# Shaping a minibinder for an SH3b domain-containing protein

The target, an SH3b domain-containing protein from Planktothricoides (possibly just one domain): MLRNIFAIAISSAITTTSFGVHAQPQPDNRGNFRNVNWQSWRVVDRDPNGLNCRQGPGTNYNILRRFRFLTQIAPVSSREVKLDKDRDPWVEVIVDNNQSCFVRSHSAFILPSWDFYQQN

The starting binder, 69 residues long: DEEERKLLKAEFLKGVEGFRKTKNEQFFKFFVRVMLEFLTEEDYKEYLEESKKISPEAAKIFEEVRKEL

The two are predicted to dock like this:
Amino acid sequence: MLRNIFAIAISSAITTTSFGVHAQPQPDNRGNFRNVNWQSWRVVDRDPNGLNCRQGPGTNYNILRRFRFLTQIAPVSSREVKLDKDRDPWVEVIVDNNQSCFVRSHSAFILPSWDFYQQN
Amino acid sequence: DEEERKLLKAEFLKGVEGFRKTKNEQFFKFFVRVMLEFLTEEDYKEYLEESKKISPEAAKIFEEVRKEL
């Protein structure tokens, strides 16, 4: 448990625009990202076949596609997680203008990018 | 492959610059731990030298995290 006192001080370090005052999402103690309000993410899945992206939130949903290591992905505009039956979070990400799919919202698979263009 | 290596370096150095601007040490340590799993020894040495040019403080944290595994 910890001393997150410094997280409070970090809010002042993001001073360039009021638009980007949100801190980068942190995973919880189990590695889950329950806050996905960040514009850009990177796939960090070590699986050589890539990160599965599914029709719904859960491994019981069909795989629509796979993302390669370091692919840049973005949440759909709601930027909300949905829980599977085990209460594990999944994030719906944009594939193109008309398509989306779900990836597991966990630090083993995705990492918030250091992208400072949150206005978009 | 070479495209992956270019992207990996670019993403890592964005993290160093992001730390320099934000000083979010807790997140930077987490970021470094994730990235270290993908770096060769040669990558580590190269990225450490590049990090020193951007932020000596980030480079020090990078070294410290690597020692911790």

Two binder helices meet the site. Helix 1 reaches target Arg42 and Leu70. Helix 2 lays four phenylalanines along a largely hydrophobic surface that includes target Phe33, Val44, Leu111 and Trp114, and also meets target Arg46.

All structures and outcomes here are computational estimates, and none has been measured. Each design is made from, and compared with, the best one so far, called the template.

## The helix 2 face

A colleague expects Phe31Ala to bind more poorly than the template. Would you agree?

Result: Predicted binding is far poorer. Binder Phe31 rests against target Leu111 and Trp114, whereas the alanine design cannot be placed reliably. A methyl group probably leaves too much of this hydrophobic patch uncovered.

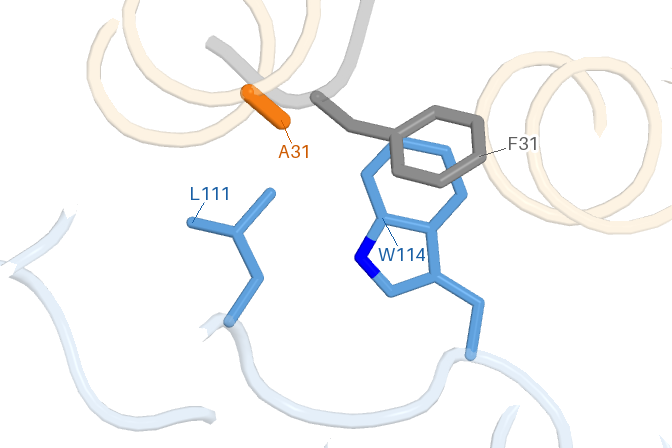
Phe31Ala beside target Leu111 and Trp114, with the old side chain gray, the new one orange and target residues blue. Only one of the repeated predictions is pictured each time, with dashes for its possible hydrogen bonds; the description keeps to bonds found in a majority of the models.

Is Phe31Leu a gain or a loss for binding?

Result: A large predicted loss, again with no dependable binding arrangement. Leucine is hydrophobic but smaller and branched, which suggests that target Leu111 and Trp114 favor a broad, flat ring.

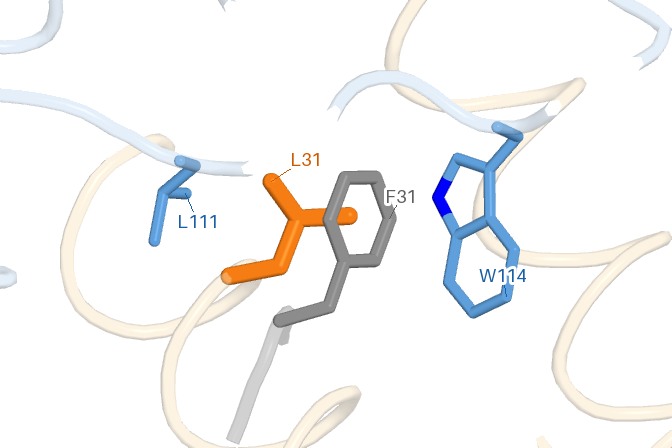
Phe31Leu beside target Leu111 and Trp114.

Imagine changing the template only by Glu37Ala. How does affinity compare?

Result: Computed affinity is lower. Binder Glu37 forms a salt bridge with target Arg46, which alanine only grazes, and binder Phe27 also loses contact with target Gln26. Either loss may contribute.

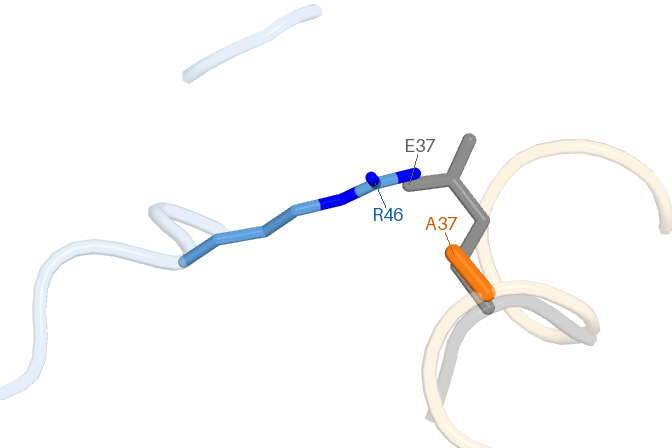
Glu37Ala beside target Arg46.

## Side chains along both helices

Which word fits the binding of Gly15Thr: stronger or weaker?

Result: Weaker, by prediction. Binder Gly15, on helix 1, just brushes target Trp114, and threonine makes the placement uncertain. A branched side chain may crowd a space that glycine leaves open.

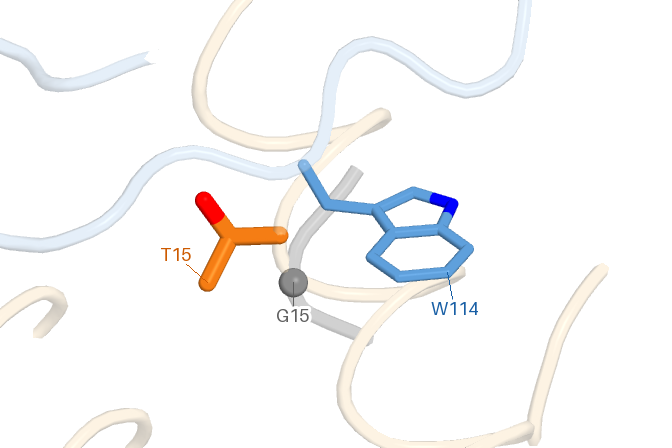
Gly15Thr beside target Trp114.

Is it true that Leu7Trp weakens binding, or would you argue otherwise?

Result: Modelled binding is much weaker. Binder Leu7 makes a hydrophobic contact with target Leu70, but tryptophan yields no convincing complex. Its rigid double ring may be too bulky here.

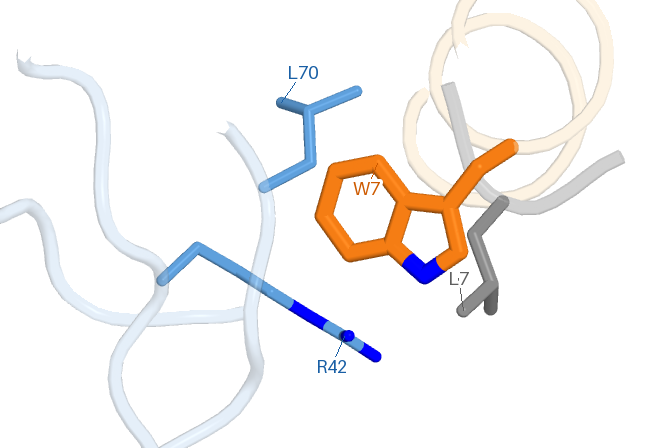
Leu7Trp with target Arg42 and Leu70.

Would you call Phe30Ser a gain or a loss?

Result: A large computed loss. Binder Phe30 nestles among target Pro27, Phe33, Ser107 and Leu111. The serine design has no reliable fit, plausibly because a small polar group cannot fill this mostly nonpolar space.

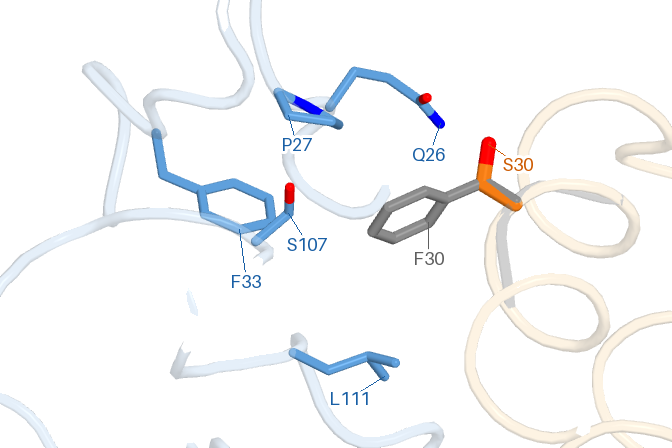
Phe30Ser laid onto the template's pose, with target Gln26, Pro27, Phe33, Ser107 and Leu111.

Suppose the only mutation is Glu37Met. What happens to affinity?

Result: It is predicted to fall, and the binder's position becomes uncertain. Methionine offers length but no charge, so losing the salt bridge to target Arg46 is a possible cause.

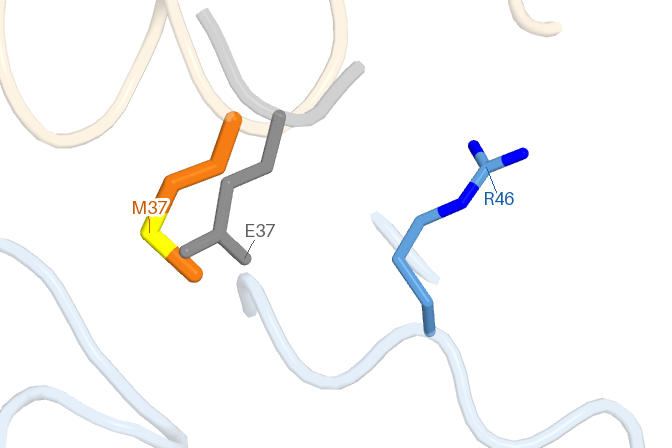
Glu37Met beside target Arg46.

## The loop and the interface edges

Does Thr22Leu/Asn24Val make binding stronger or weaker?

Result: Weaker in the model. Binder Thr22, on helix 1, has no steady target partner, and Asn24, in the loop, only skims target Gln24 and Gln26. The mutated binder cannot be placed with confidence, which these sparse contacts do not explain.

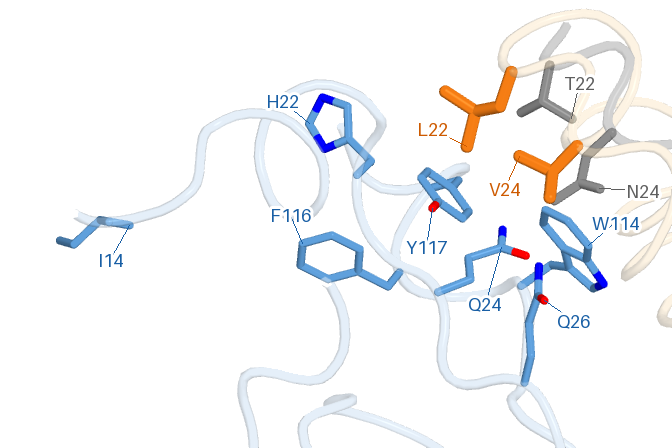
Thr22Leu/Asn24Val with target residues including Gln24, Gln26, Trp114 and Tyr117.

A colleague thinks Glu11Arg/Phe31Tyr binds less well than the template. What is your opinion?

Result: Predicted binding is far worse, with no settled arrangement. Binder Glu11 forms a salt bridge with target Arg42, where arginine would bring a like charge. Tyrosine adds a polar hydroxyl to the ring facing target Leu111 and Trp114. Either mutation could be responsible.

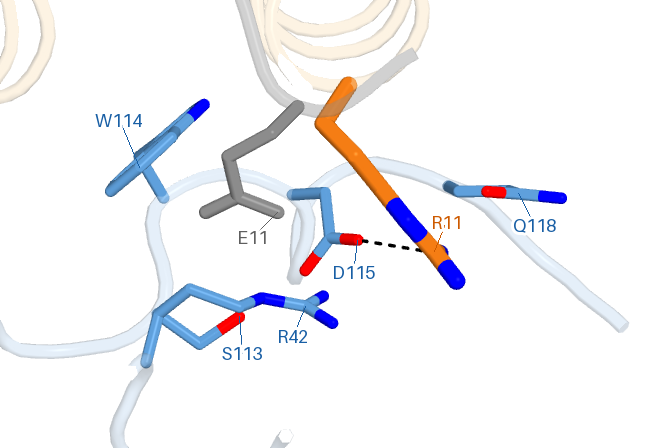
Glu11Arg with target Arg42, Ser113, Trp114, Asp115 and Gln118.

In your view, does binding gain or lose from Gln26Ser/Glu37Gly?

Result: A predicted gain, and this design becomes the template. Binder Gln26 hardly meets target Gln26, whereas the shorter serine hydrogen-bonds to it. Glycine gives up the salt bridge and only grazes target Arg46. The new hydrogen bond may outweigh that loss, but neither mutation is tested alone.

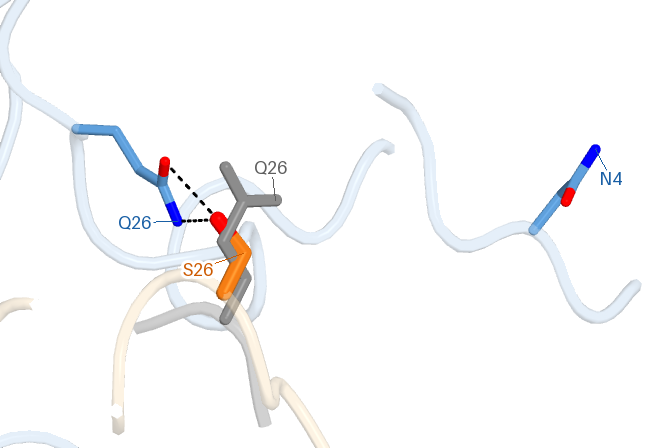
Gln26Ser with target Asn4 and Gln26.

Picture this template carrying Gly15Ile/Gly18Tyr. How does its affinity compare?

Result: Expected affinity is much lower. Both binder glycines lightly touch target Trp114, and their replacement leaves no trustworthy complex. As with Gly15Thr, added bulk may obstruct helix 1, though the two mutations' effects cannot be separated.

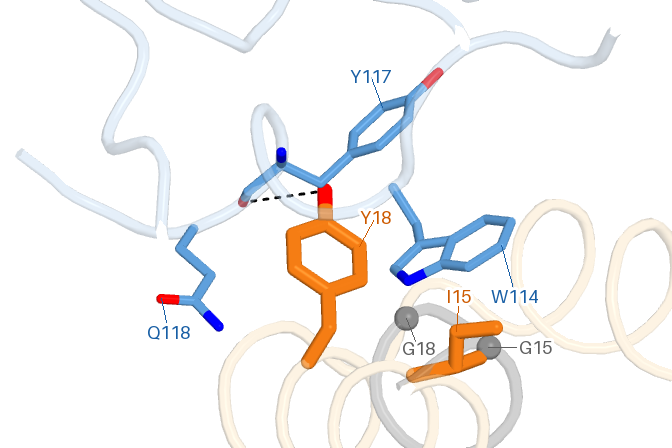
Gly15Ile/Gly18Tyr with target Trp114, Tyr117 and Gln118.

Stronger or weaker: which describes Leu8Tyr/Thr22Tyr?

Result: Predicted binding is much weaker. In the template, binder Leu8 lies against target Phe69 and Leu70, and binder Thr22 now meets target Tyr117. With two tyrosines the placement is unresolved, perhaps because one or both rings are too large.

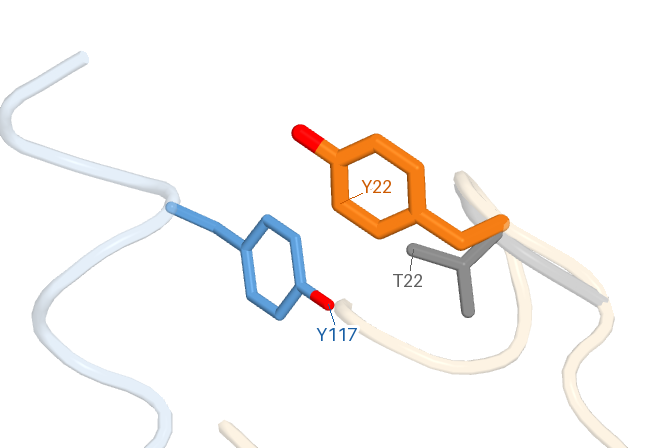
Thr22Tyr laid onto the template's pose, beside target Tyr117.

## From target Arg46 to Trp114

Would you side with a colleague who says Gly37Lys binds more poorly than the template?

Result: It is predicted to bind more strongly, and Lys37 joins the template. Binder Gly37 scarcely reaches target Arg46, and lysine has no lasting target contact, but binder Glu4 gains a salt bridge with that arginine. The benefit may therefore be indirect. Lysine also favors a helix more than glycine does.

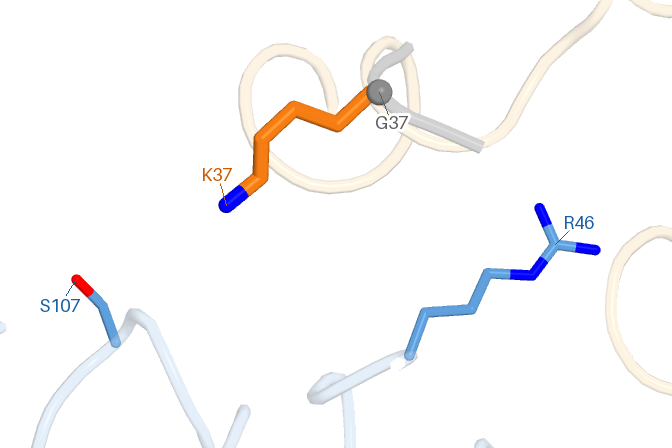
Gly37Lys with target Arg46 and Ser107.

Does Gly15Glu/Phe27Gln count as a gain or a loss?

Result: A large modelled loss, with no reliable placement. Binder Phe27 spans target Gln24, Gln26, Pro112 and Trp114, a surface that glutamine probably covers less well. Glutamate adds bulk and charge where binder Gly15 brushes target Trp114. Both mutations may matter.

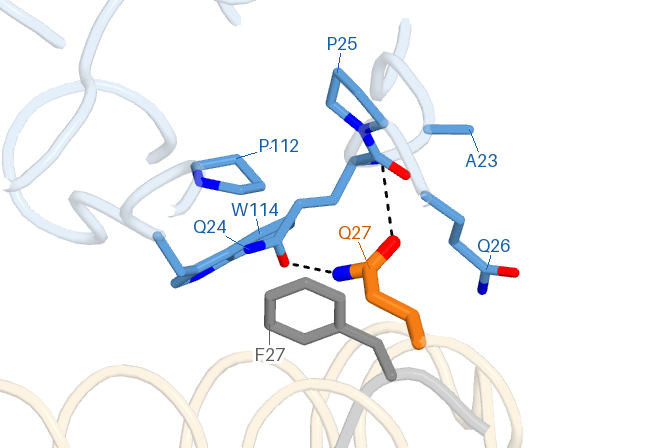
Phe27Gln with target residues including Gln24, Gln26, Pro112 and Trp114.

Consider a design differing only by Phe38Leu. Where does its affinity stand?

Result: Far below the template's, by prediction. Leucine still touches target Val44, Arg46 and Phe69, and adds a backbone hydrogen bond to Arg46, while binder Lys14 gains contact with target Gln118. These contacts do not explain the drop, although the ring may fit the same partners more closely.

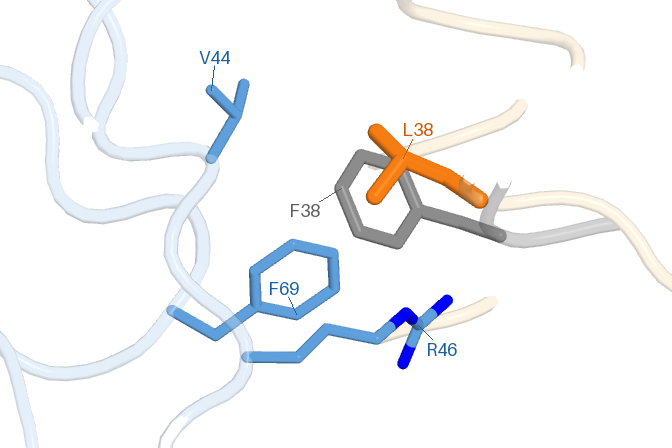
Phe38Leu with target Val44, Arg46 and Phe69.

Which would you pick for Phe31Trp, stronger or weaker?

Result: Stronger, as computed, and Trp31 is carried forward. Like phenylalanine, it sits against target Leu111 and Trp114. A larger aromatic face may cover them better, consistent with the losses for alanine and leucine. The gain comes even though binder Val34 loses contact with target Val44 and binder Glu11 nears the like-charged target Asp115.

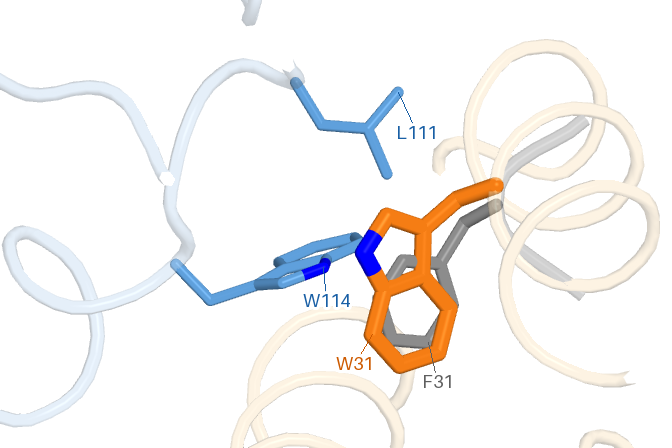
Phe31Trp beside target Leu111 and Trp114.

A colleague suspects that Glu17His/Phe30Met weakens binding. Do you?

Result: Predicted binding is far weaker. Binder Glu17 only skims target Gln118, and histidine finds no steady partner. Binder Met30 retains the ring's contacts with target Pro27, Phe33 and Leu111 but loses Ser107. Elsewhere, binder Asn24 gains a hydrogen bond to target Gln24, and binder Phe27 and Val34 pick up target Pro25 and Val44, respectively. Given Phe30Ser, the missing ring is a plausible cause, but this pair does not isolate it.

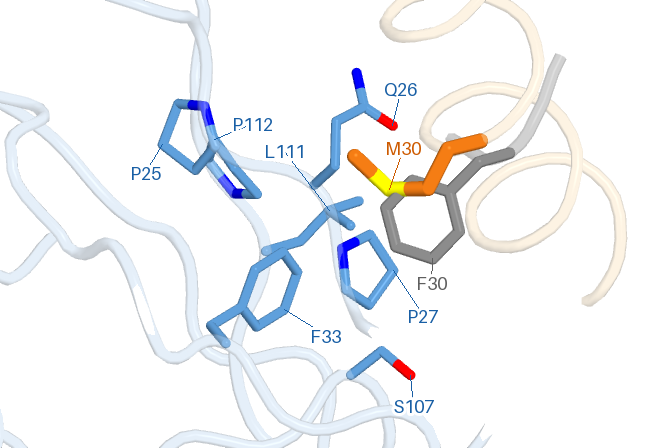
Phe30Met with target residues including Pro27, Phe33, Ser107 and Leu111.

## The whole interface

The best design carries Gln26Ser/Phe31Trp/Glu37Lys and is predicted to bind far better than the starting binder.

Its sequence: DEEERKLLKAEFLKGVEGFRKTKNESFFKFWVRVMLKFLTEEDYKEYLEESKKISPEAAKIFEEVRKEL

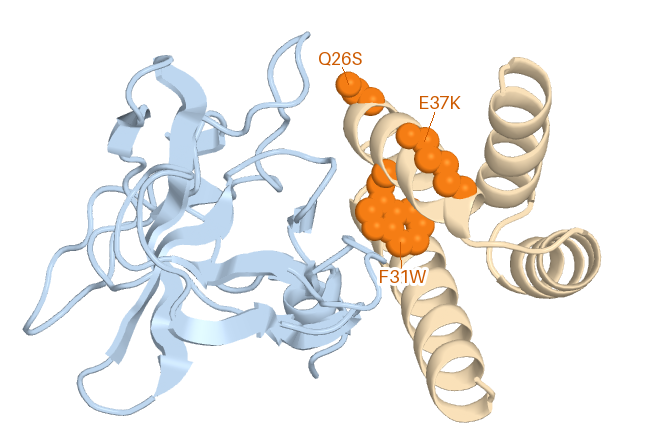
The final complex, with the target pale blue, the binder pale orange and side chains that differ from the start as orange spheres.

The predictions favor an aromatic face on binder helix 2: tryptophan at 31 against target Leu111 and Trp114, phenylalanine at 30 by target Pro27 and Phe33, and phenylalanine at 38 by target Val44, Arg46 and Phe69. Binder Phe27 extends this face, though it is tested only in a pair. On helix 1, they favor keeping leucines at 7 and 8.

Around this core, the favored design has polar partners for the target. Binder Ser26 hydrogen-bonds to target Gln26, while binder Glu4, Glu11 and Lys14 form salt bridges with target Arg46, Arg42 and Asp115, respectively. At binder position 37, lysine is preferred to glycine without needing a direct contact.

The predictions argue against adding bulk at binder Gly15 or Leu7, and against trading the helix 2 rings for smaller side chains, even hydrophobic ones that reach the same target residues.